Engineer: The target is the ribosomal silencing factor RsfS from Spirochaetota: MSDAGTKQLVAEIARFITDHKGKDPVVIDVSEQAGWTDFFVVATVMSLGHLKGITRELWSFLKERNVEVFNRHKGVAGDGWELIDCGSIIIHLMSEELRDFYALEKLWHKGEKVDFLKVALEDKEPLV

The starting nanobody, numbered sequentially along the chain, is: EVQLVESGGGLVQAGGSLRLSCVASGIIPGLDYMAWYRQPPGNERDWVATIKRRSITYADSVKGRFTVSRDNAKNTLYLQMNSLEPEDTATYYCWDEILDIWGQGTLVTVSS

Folding the sequences together gives this model.
Amino acid sequence: MSDAGTKQLVAEIARFITDHKGKDPVVIDVSEQAGWTDFFVVATVMSLGHLKGITRELWSFLKERNVEVFNRHKGVAGDGWELIDCGSIIIHLMSEELRDFYALEKLWHKGEKVDFLKVALEDKEPLV
Amino acid sequence: EVQLVESGGGLVQAGGSLRLSCVASGIIPGLDYMAWYRQPPGNERDWVATIKRRSITYADSVKGRFTVSRDNAKNTLYLQMNSLEPEDTATYYCWDEILDIWGQGTLVTVSS
Repeated sequence: MSDAGTKQLVAEIARFITDHKGKDPVVIDVSEQAGWTDFFVVATVMSLGHLKGITRELWSFLKERNVEVFNRHKGVAGDGWELIDCGSIIIHLMSEELRDFYALEKLWHKGEKVDFLKVALEDKEPLV
Repeated sequence: EVQLVESGGGLVQAGGSLRLSCVASGIIPGLDYMAWYRQPPGNERDWVATIKRRSITYADSVKGRFTVSRDNAKNTLYLQMNSLEPEDTATYYCWDEILDIWGQGTLVTVSS
């Protein structure tokens, strides 16, 4: 998948999370800091049930787009943090408590924040 | 706060074996994004092995002698070291790439 295609996909994922009531999704371009992936998506979930629901819906969303999930039978240990590894995109769905505690956005601060709403709107309009 | 604690180091004779453990406290994103490094006395830290996703890769100097494994139920990453040589003498560290945290290290001394 090209960088442009991956950037479009990550924006679609962030919008999907928003549409499913995930809070404050942030997309970070970590391609210069991480040698094994290009983007992190970090979003807050409101409960374990919400986490499980978004995760199930996200798996279907990714399958429809032929996106492989490399850790389908894995999650992070403990409650309230689901890591979904799509290769070039790593999705972190976290409770507010865990998101504040681990502060991945601060840890990866040298990564560029992506304005995913702008990318998705421009890239979703069809070209000839 | 998440901590990584290595253990299992010690003195071993050349040709021997040793198993190192790295125990993670607290919730971490998984033992699938971790690595082992070592620092020989007076030298820079050298990469030993990485586990990432489904792949485990090794430095050429340890291939065939060292094996990485994990036990997710115990939140523990292992380094099995066989056919040890004096040049394997070093402080061994585990590292979590997602959180960018290091353990305190465990000393391995291989005597001839």

Analyst: Every structure and binding effect here is a computer prediction, not a measurement.

Engineer: The first round is R54Y in the binder's CDR2. The arginine only grazes target F70 and N71. What happens?

Analyst: Predicted binding is essentially unchanged, so the starting design stays the parent. The tyrosine lies against target N71 and H73 and hydrogen-bonds to H73, but these contacts apparently add little.

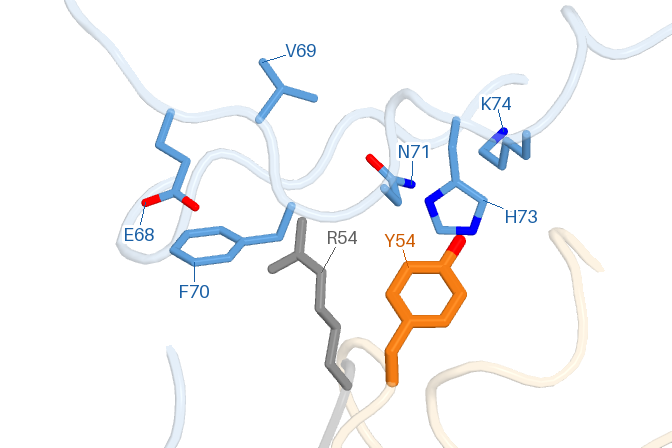
R54Y near target F70, N71 and H73, with the old side chain gray, the new one orange and target residues blue. These views use one predicted model apiece and draw its polar contacts as dashes; the discussion ignores those that don't recur across predictions.

Engineer: How about L99Y+D100E in CDR3? L99 rests on target Y102, and D100 brushes target L107.

Analyst: The pair weakens predicted binding and is dropped. No reliable pose emerges. Tyrosine may be too bulky here, but the two changes can't be separated.

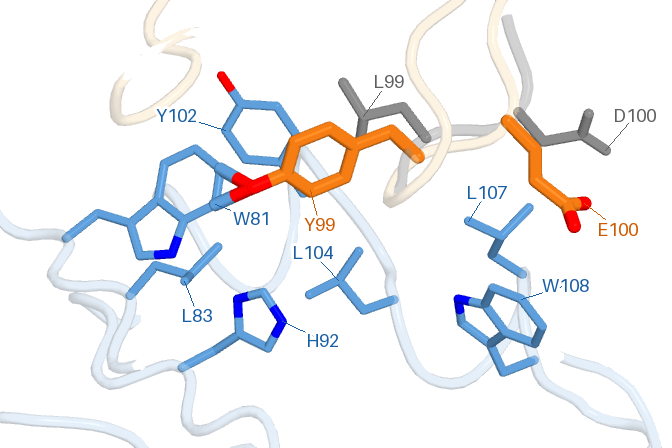
L99Y+D100E with target W81, Y102 and L107.

Engineer: And P29M in CDR1, where the proline sits against target W81 and L83?

Analyst: Predicted binding is weaker, so proline stays. The binder can't be placed confidently. Perhaps the ring holds the loop in a shape that flexible methionine doesn't.

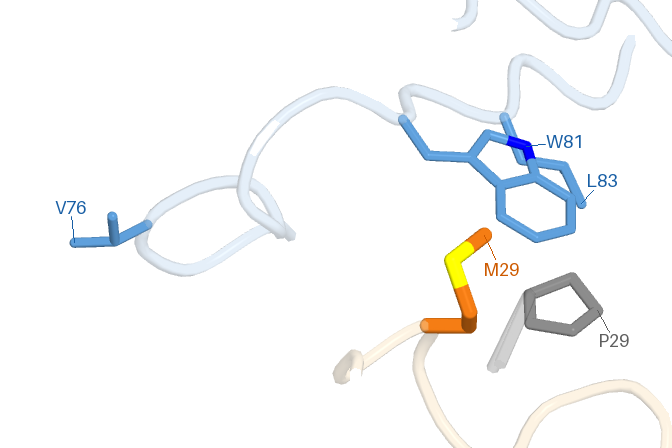
P29M beside target V76, W81 and L83.

Engineer: Next is K52M+R53W+I98Y. All three old residues touch target W36. In CDR2, R53 also contacts target F70, salt-bridges to D85 and hydrogen-bonds to the backbone of W36 and G87. In CDR3, I98 makes a backbone hydrogen bond to target W108.

Analyst: Predicted binding is far weaker, and none of these is kept. The pose is uncertain. Losing both positive charges near target D85 could matter, as could the added bulk.

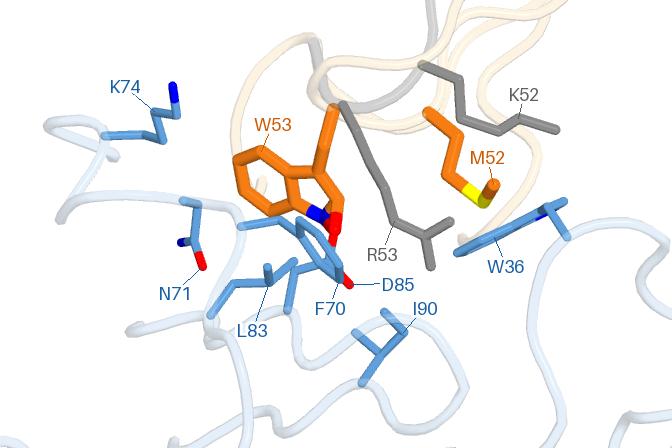
K52M and R53W near target W36, F70 and D85.

Engineer: What about K52R alone, replacing the lysine that leans on target W36?

Analyst: This gives stronger predicted binding and becomes the parent. R52 still touches target W36, and binder L99 gains contact with target W81. Arginine's flat guanidinium group may suit the tryptophan ring better.

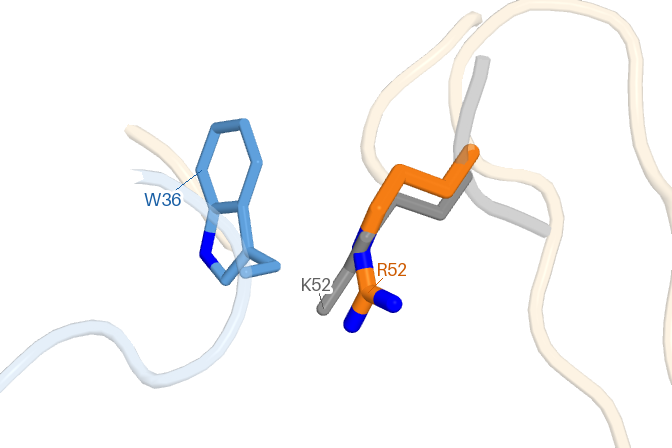
K52R next to target W36.

Engineer: Now Y33P in CDR1. The tyrosine contacts target W36, L83 and D85, and hydrogen-bonds to D85.

Analyst: Binding is predicted to weaken, so the parent stands. The pose moves, and proline finds no lasting contact. Binder E97 loses its packing on target W36, and binder I98 leaves target L83. In this parent, the tyrosine seems to steady the pose.

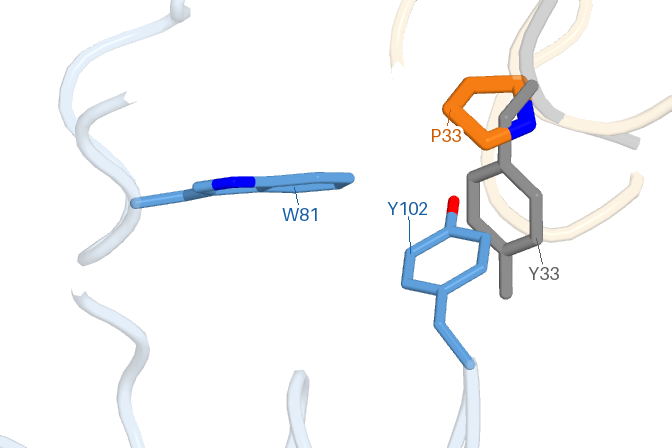
An overlay for Y33P, with target W81 and Y102.

Engineer: What does P29W+I98V do? P29 meets target W81 and L83, while I98 touches both of those and W36.

Analyst: It is set aside, with weaker predicted binding. W29 keeps the proline's partners. V98 holds its backbone bond to target W108 but no longer reaches W81. Looser packing there or a less rigid CDR1 could be responsible.

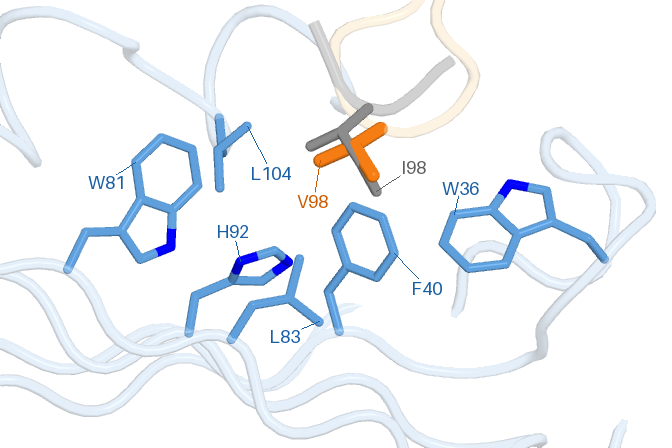
I98V among target W36, W81 and L83.

Engineer: Then there's E97M+D100Q in CDR3. E97 touches and hydrogen-bonds to target W36, and D100 lies against target L107.

Analyst: Predicted binding is stronger, and both changes carry forward. M97 stays on target W36 without the hydrogen bond, while Q100 reaches target W108 as well as L107. Uncharged side chains plausibly suit this hydrophobic patch better than acids, though neither change can take the credit alone.

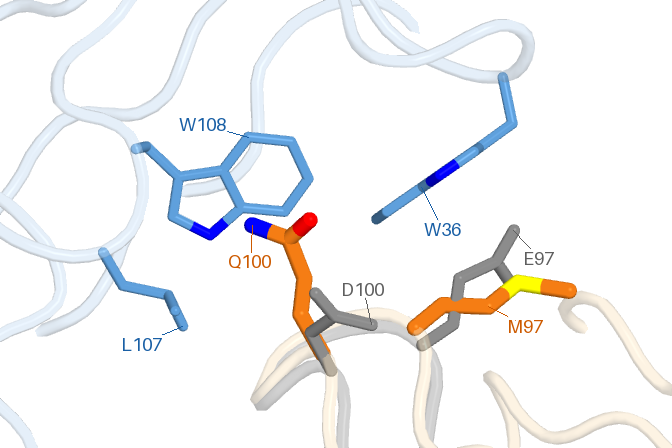
E97M+D100Q with target W36, L107 and W108.

Engineer: And I28A+L99Y? I28, in CDR1, just skims target W81 and Y102, and L99 sits firmly against both.

Analyst: The prediction is much weaker binding, so both are dropped. No dependable pose appears. That has now happened twice with Y99, which suggests crowding, but I28A may contribute too.

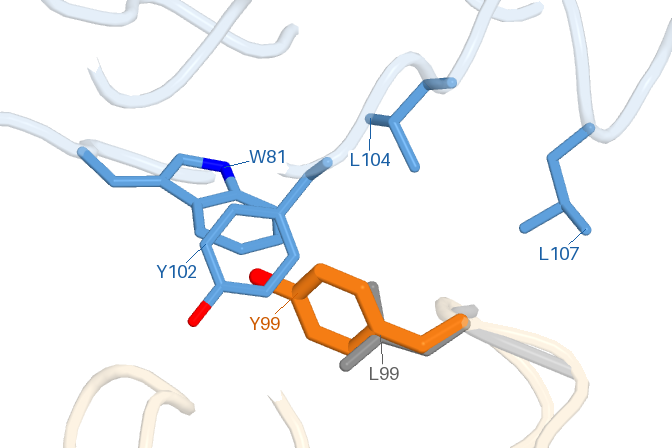
An overlay of L99Y with target W81, Y102 and L104.

Engineer: How does R54H+L99I compare? R54 lies near the like charge of target R72, and L99 is still on target W81 and Y102.

Analyst: Predicted binding hardly moves, and the parent stays. H54 hydrogen-bonds to the backbone of target F70, and I99 keeps both aromatic partners. A similarly sized aliphatic residue seems acceptable at 99, and easing the charge repulsion brings no evident gain.

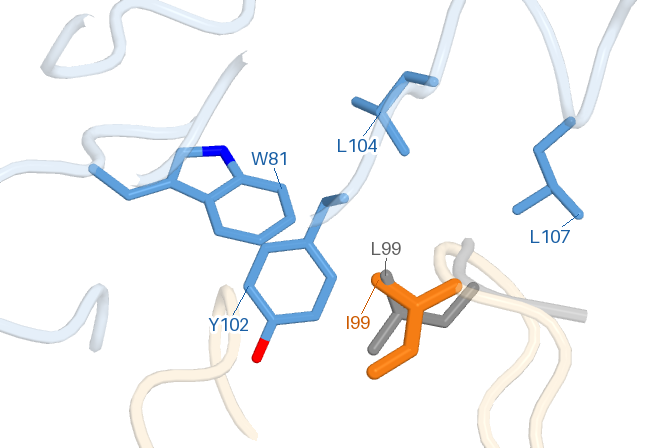
L99I beside target W81 and Y102.

Engineer: Take R52S+I98T+L99S. R52 touches target W36, I98 nestles among target W36, W81, L83 and H92, and L99 meets target W81 and Y102.

Analyst: Far weaker binding is predicted, and the set is discarded. The model settles on no clear pose. Small polar side chains probably leave this largely hydrophobic surface poorly covered, though their individual costs are unknown.

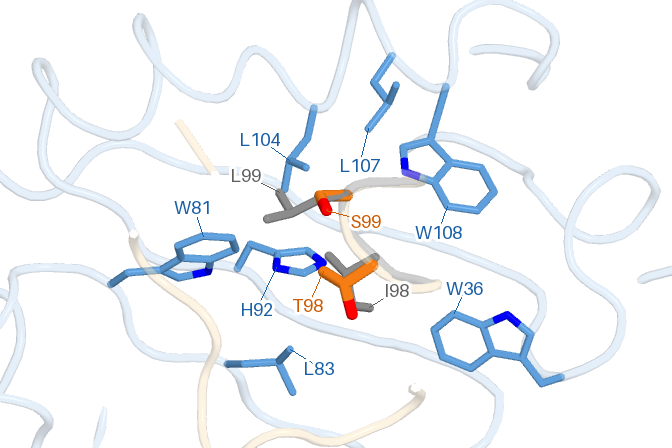
An overlay of I98T and L99S with target W36, W81 and L83.

Engineer: What about R53G? That arginine contacts target F70, D85 and G87, with a salt bridge to D85 and a hydrogen bond to the G87 backbone.

Analyst: Predicted binding gets stronger, making this the new parent. Glycine scarcely touches target F70, but binder R52 takes over the D85 salt bridge and hydrogen-bonds to the backbone of target W36 and G87. The two arginines may have been competing for one site, which R52 can now fill.

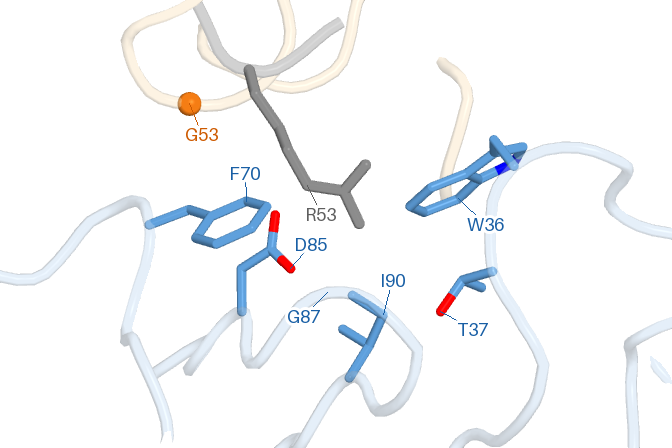
R53G near target F70, D85 and G87.

Engineer: Now L31I+Y33P in CDR1. L31 has no lasting target contact, while Y33 still touches target W36 and L83 and hydrogen-bonds to D85.

Analyst: This time predicted binding is about level, so the parent is retained. I31 makes no steady contact either, and P33 touches only target W36. Binder R52 packs against target D85 and G87, while binder I98 trades target W81 for F40. With R52 engaging D85, the tyrosine may be dispensable, although other changes also separate this from the earlier Y33P round.

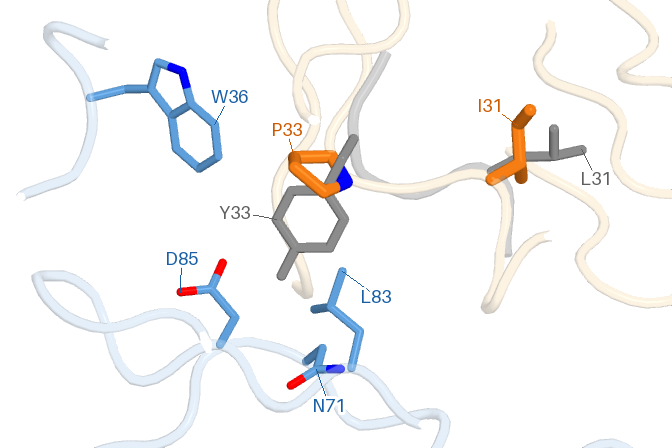
L31I+Y33P with target W36, L83 and D85.

Engineer: And I27A in CDR1? The isoleucine rests on target D79 and L98, and its backbone hydrogen-bonds to target Y102.

Analyst: Predicted binding becomes much weaker, so isoleucine stays. Alanine keeps the backbone bond but loses both packing contacts, which points to the larger hydrophobic side chain as an anchor.

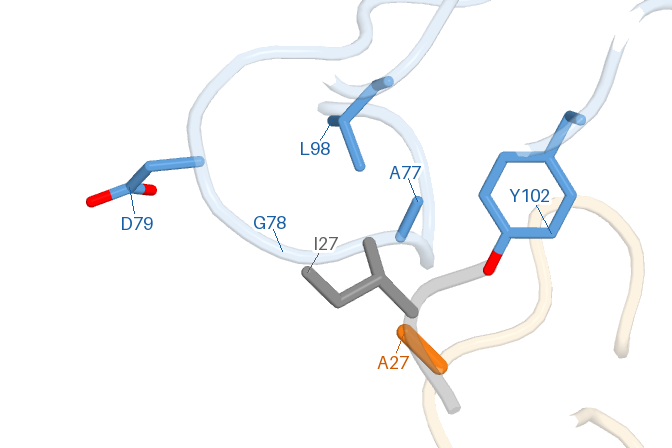
I27A near target D79, L98 and Y102.

Engineer: What does R52F do? R52 has its contact with target W36, the D85 salt bridge and the bonds to the W36 and G87 backbone.

Analyst: It makes predicted binding far weaker and isn't kept. Phenylalanine still touches target W36 but can form none of the polar links, and binder Y33 loses its own W36 contact. Covering the tryptophan is apparently not enough.

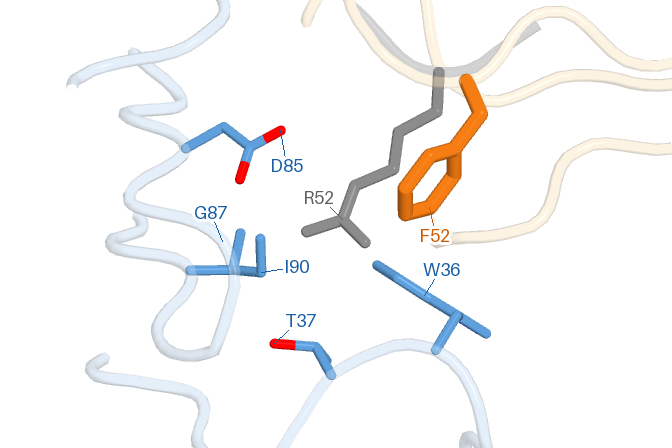
R52F with target W36, D85 and G87.

Engineer: Then L31I+Y33P+S55R. Neither L31 nor S55, in CDR2, has a steady target contact, and Y33 touches target W36, L83 and D85.

Analyst: Stronger binding is predicted, and all three changes are kept. R55 salt-bridges to target E68 and lies against F70. P33 meets target W36 and L83, while I31 still has no steady partner. Binder R52 gains target F70, and binder I98 gains F40. Since L31I+Y33P alone was neutral on this parent, S55R likely supplies the gain by reaching an unused acidic residue.

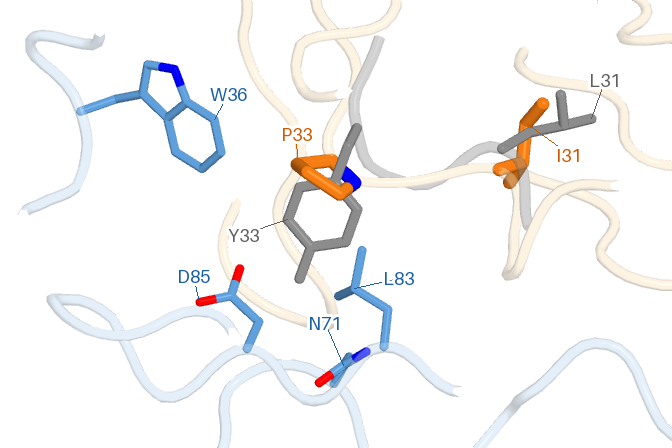
L31I and Y33P near target W36, L83 and D85.

Engineer: Which design is best overall?

Analyst: That last one, carrying L31I+Y33P+K52R+R53G+S55R+E97M+D100Q. Its modelled interface is confident, and its predicted binding is far stronger than the start's.

Its sequence is: EVQLVESGGGLVQAGGSLRLSCVASGIIPGIDPMAWYRQPPGNERDWVATIRGRRITYADSVKGRFTVSRDNAKNTLYLQMNSLEPEDTATYYCWDMILQIWGQGTLVTVSS

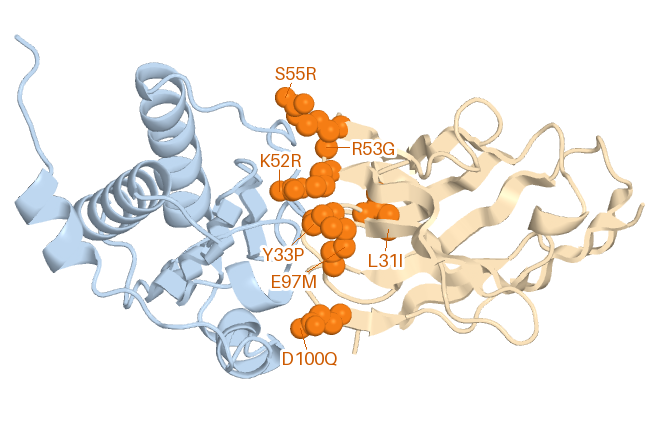
The final complex, with the target pale blue, the binder pale orange and side chains that differ from the start as orange spheres.

Engineer: So what does this target want from a binder?

Analyst: The predictions favor hydrophobic coverage with well-placed positive charges beside it. Binder I27 anchors against target D79 and L98, and P29 covers target W81 and L83. Binder I98 sits among target W36, F40, W81, L83, H92 and L104, with a backbone bond to W108. Leucine or isoleucine suits binder position 99, against target W81 and Y102, and the uncharged pair M97 and Q100 suits target W36 and W108.

In CDR2, they favor arginine at 52 for target D85 and the nearby backbone, glycine at 53 to give it room, and arginine at 55 for target E68. Binder position 54 is tolerant, and proline at 33 fits only in the later background.

They argue against trimming I27, replacing P29, or swapping R52 for a purely hydrophobic ring. Tyrosine at 99, and small polar residues at 98 and 99, also look unfavorable, though that evidence comes only from combined changes.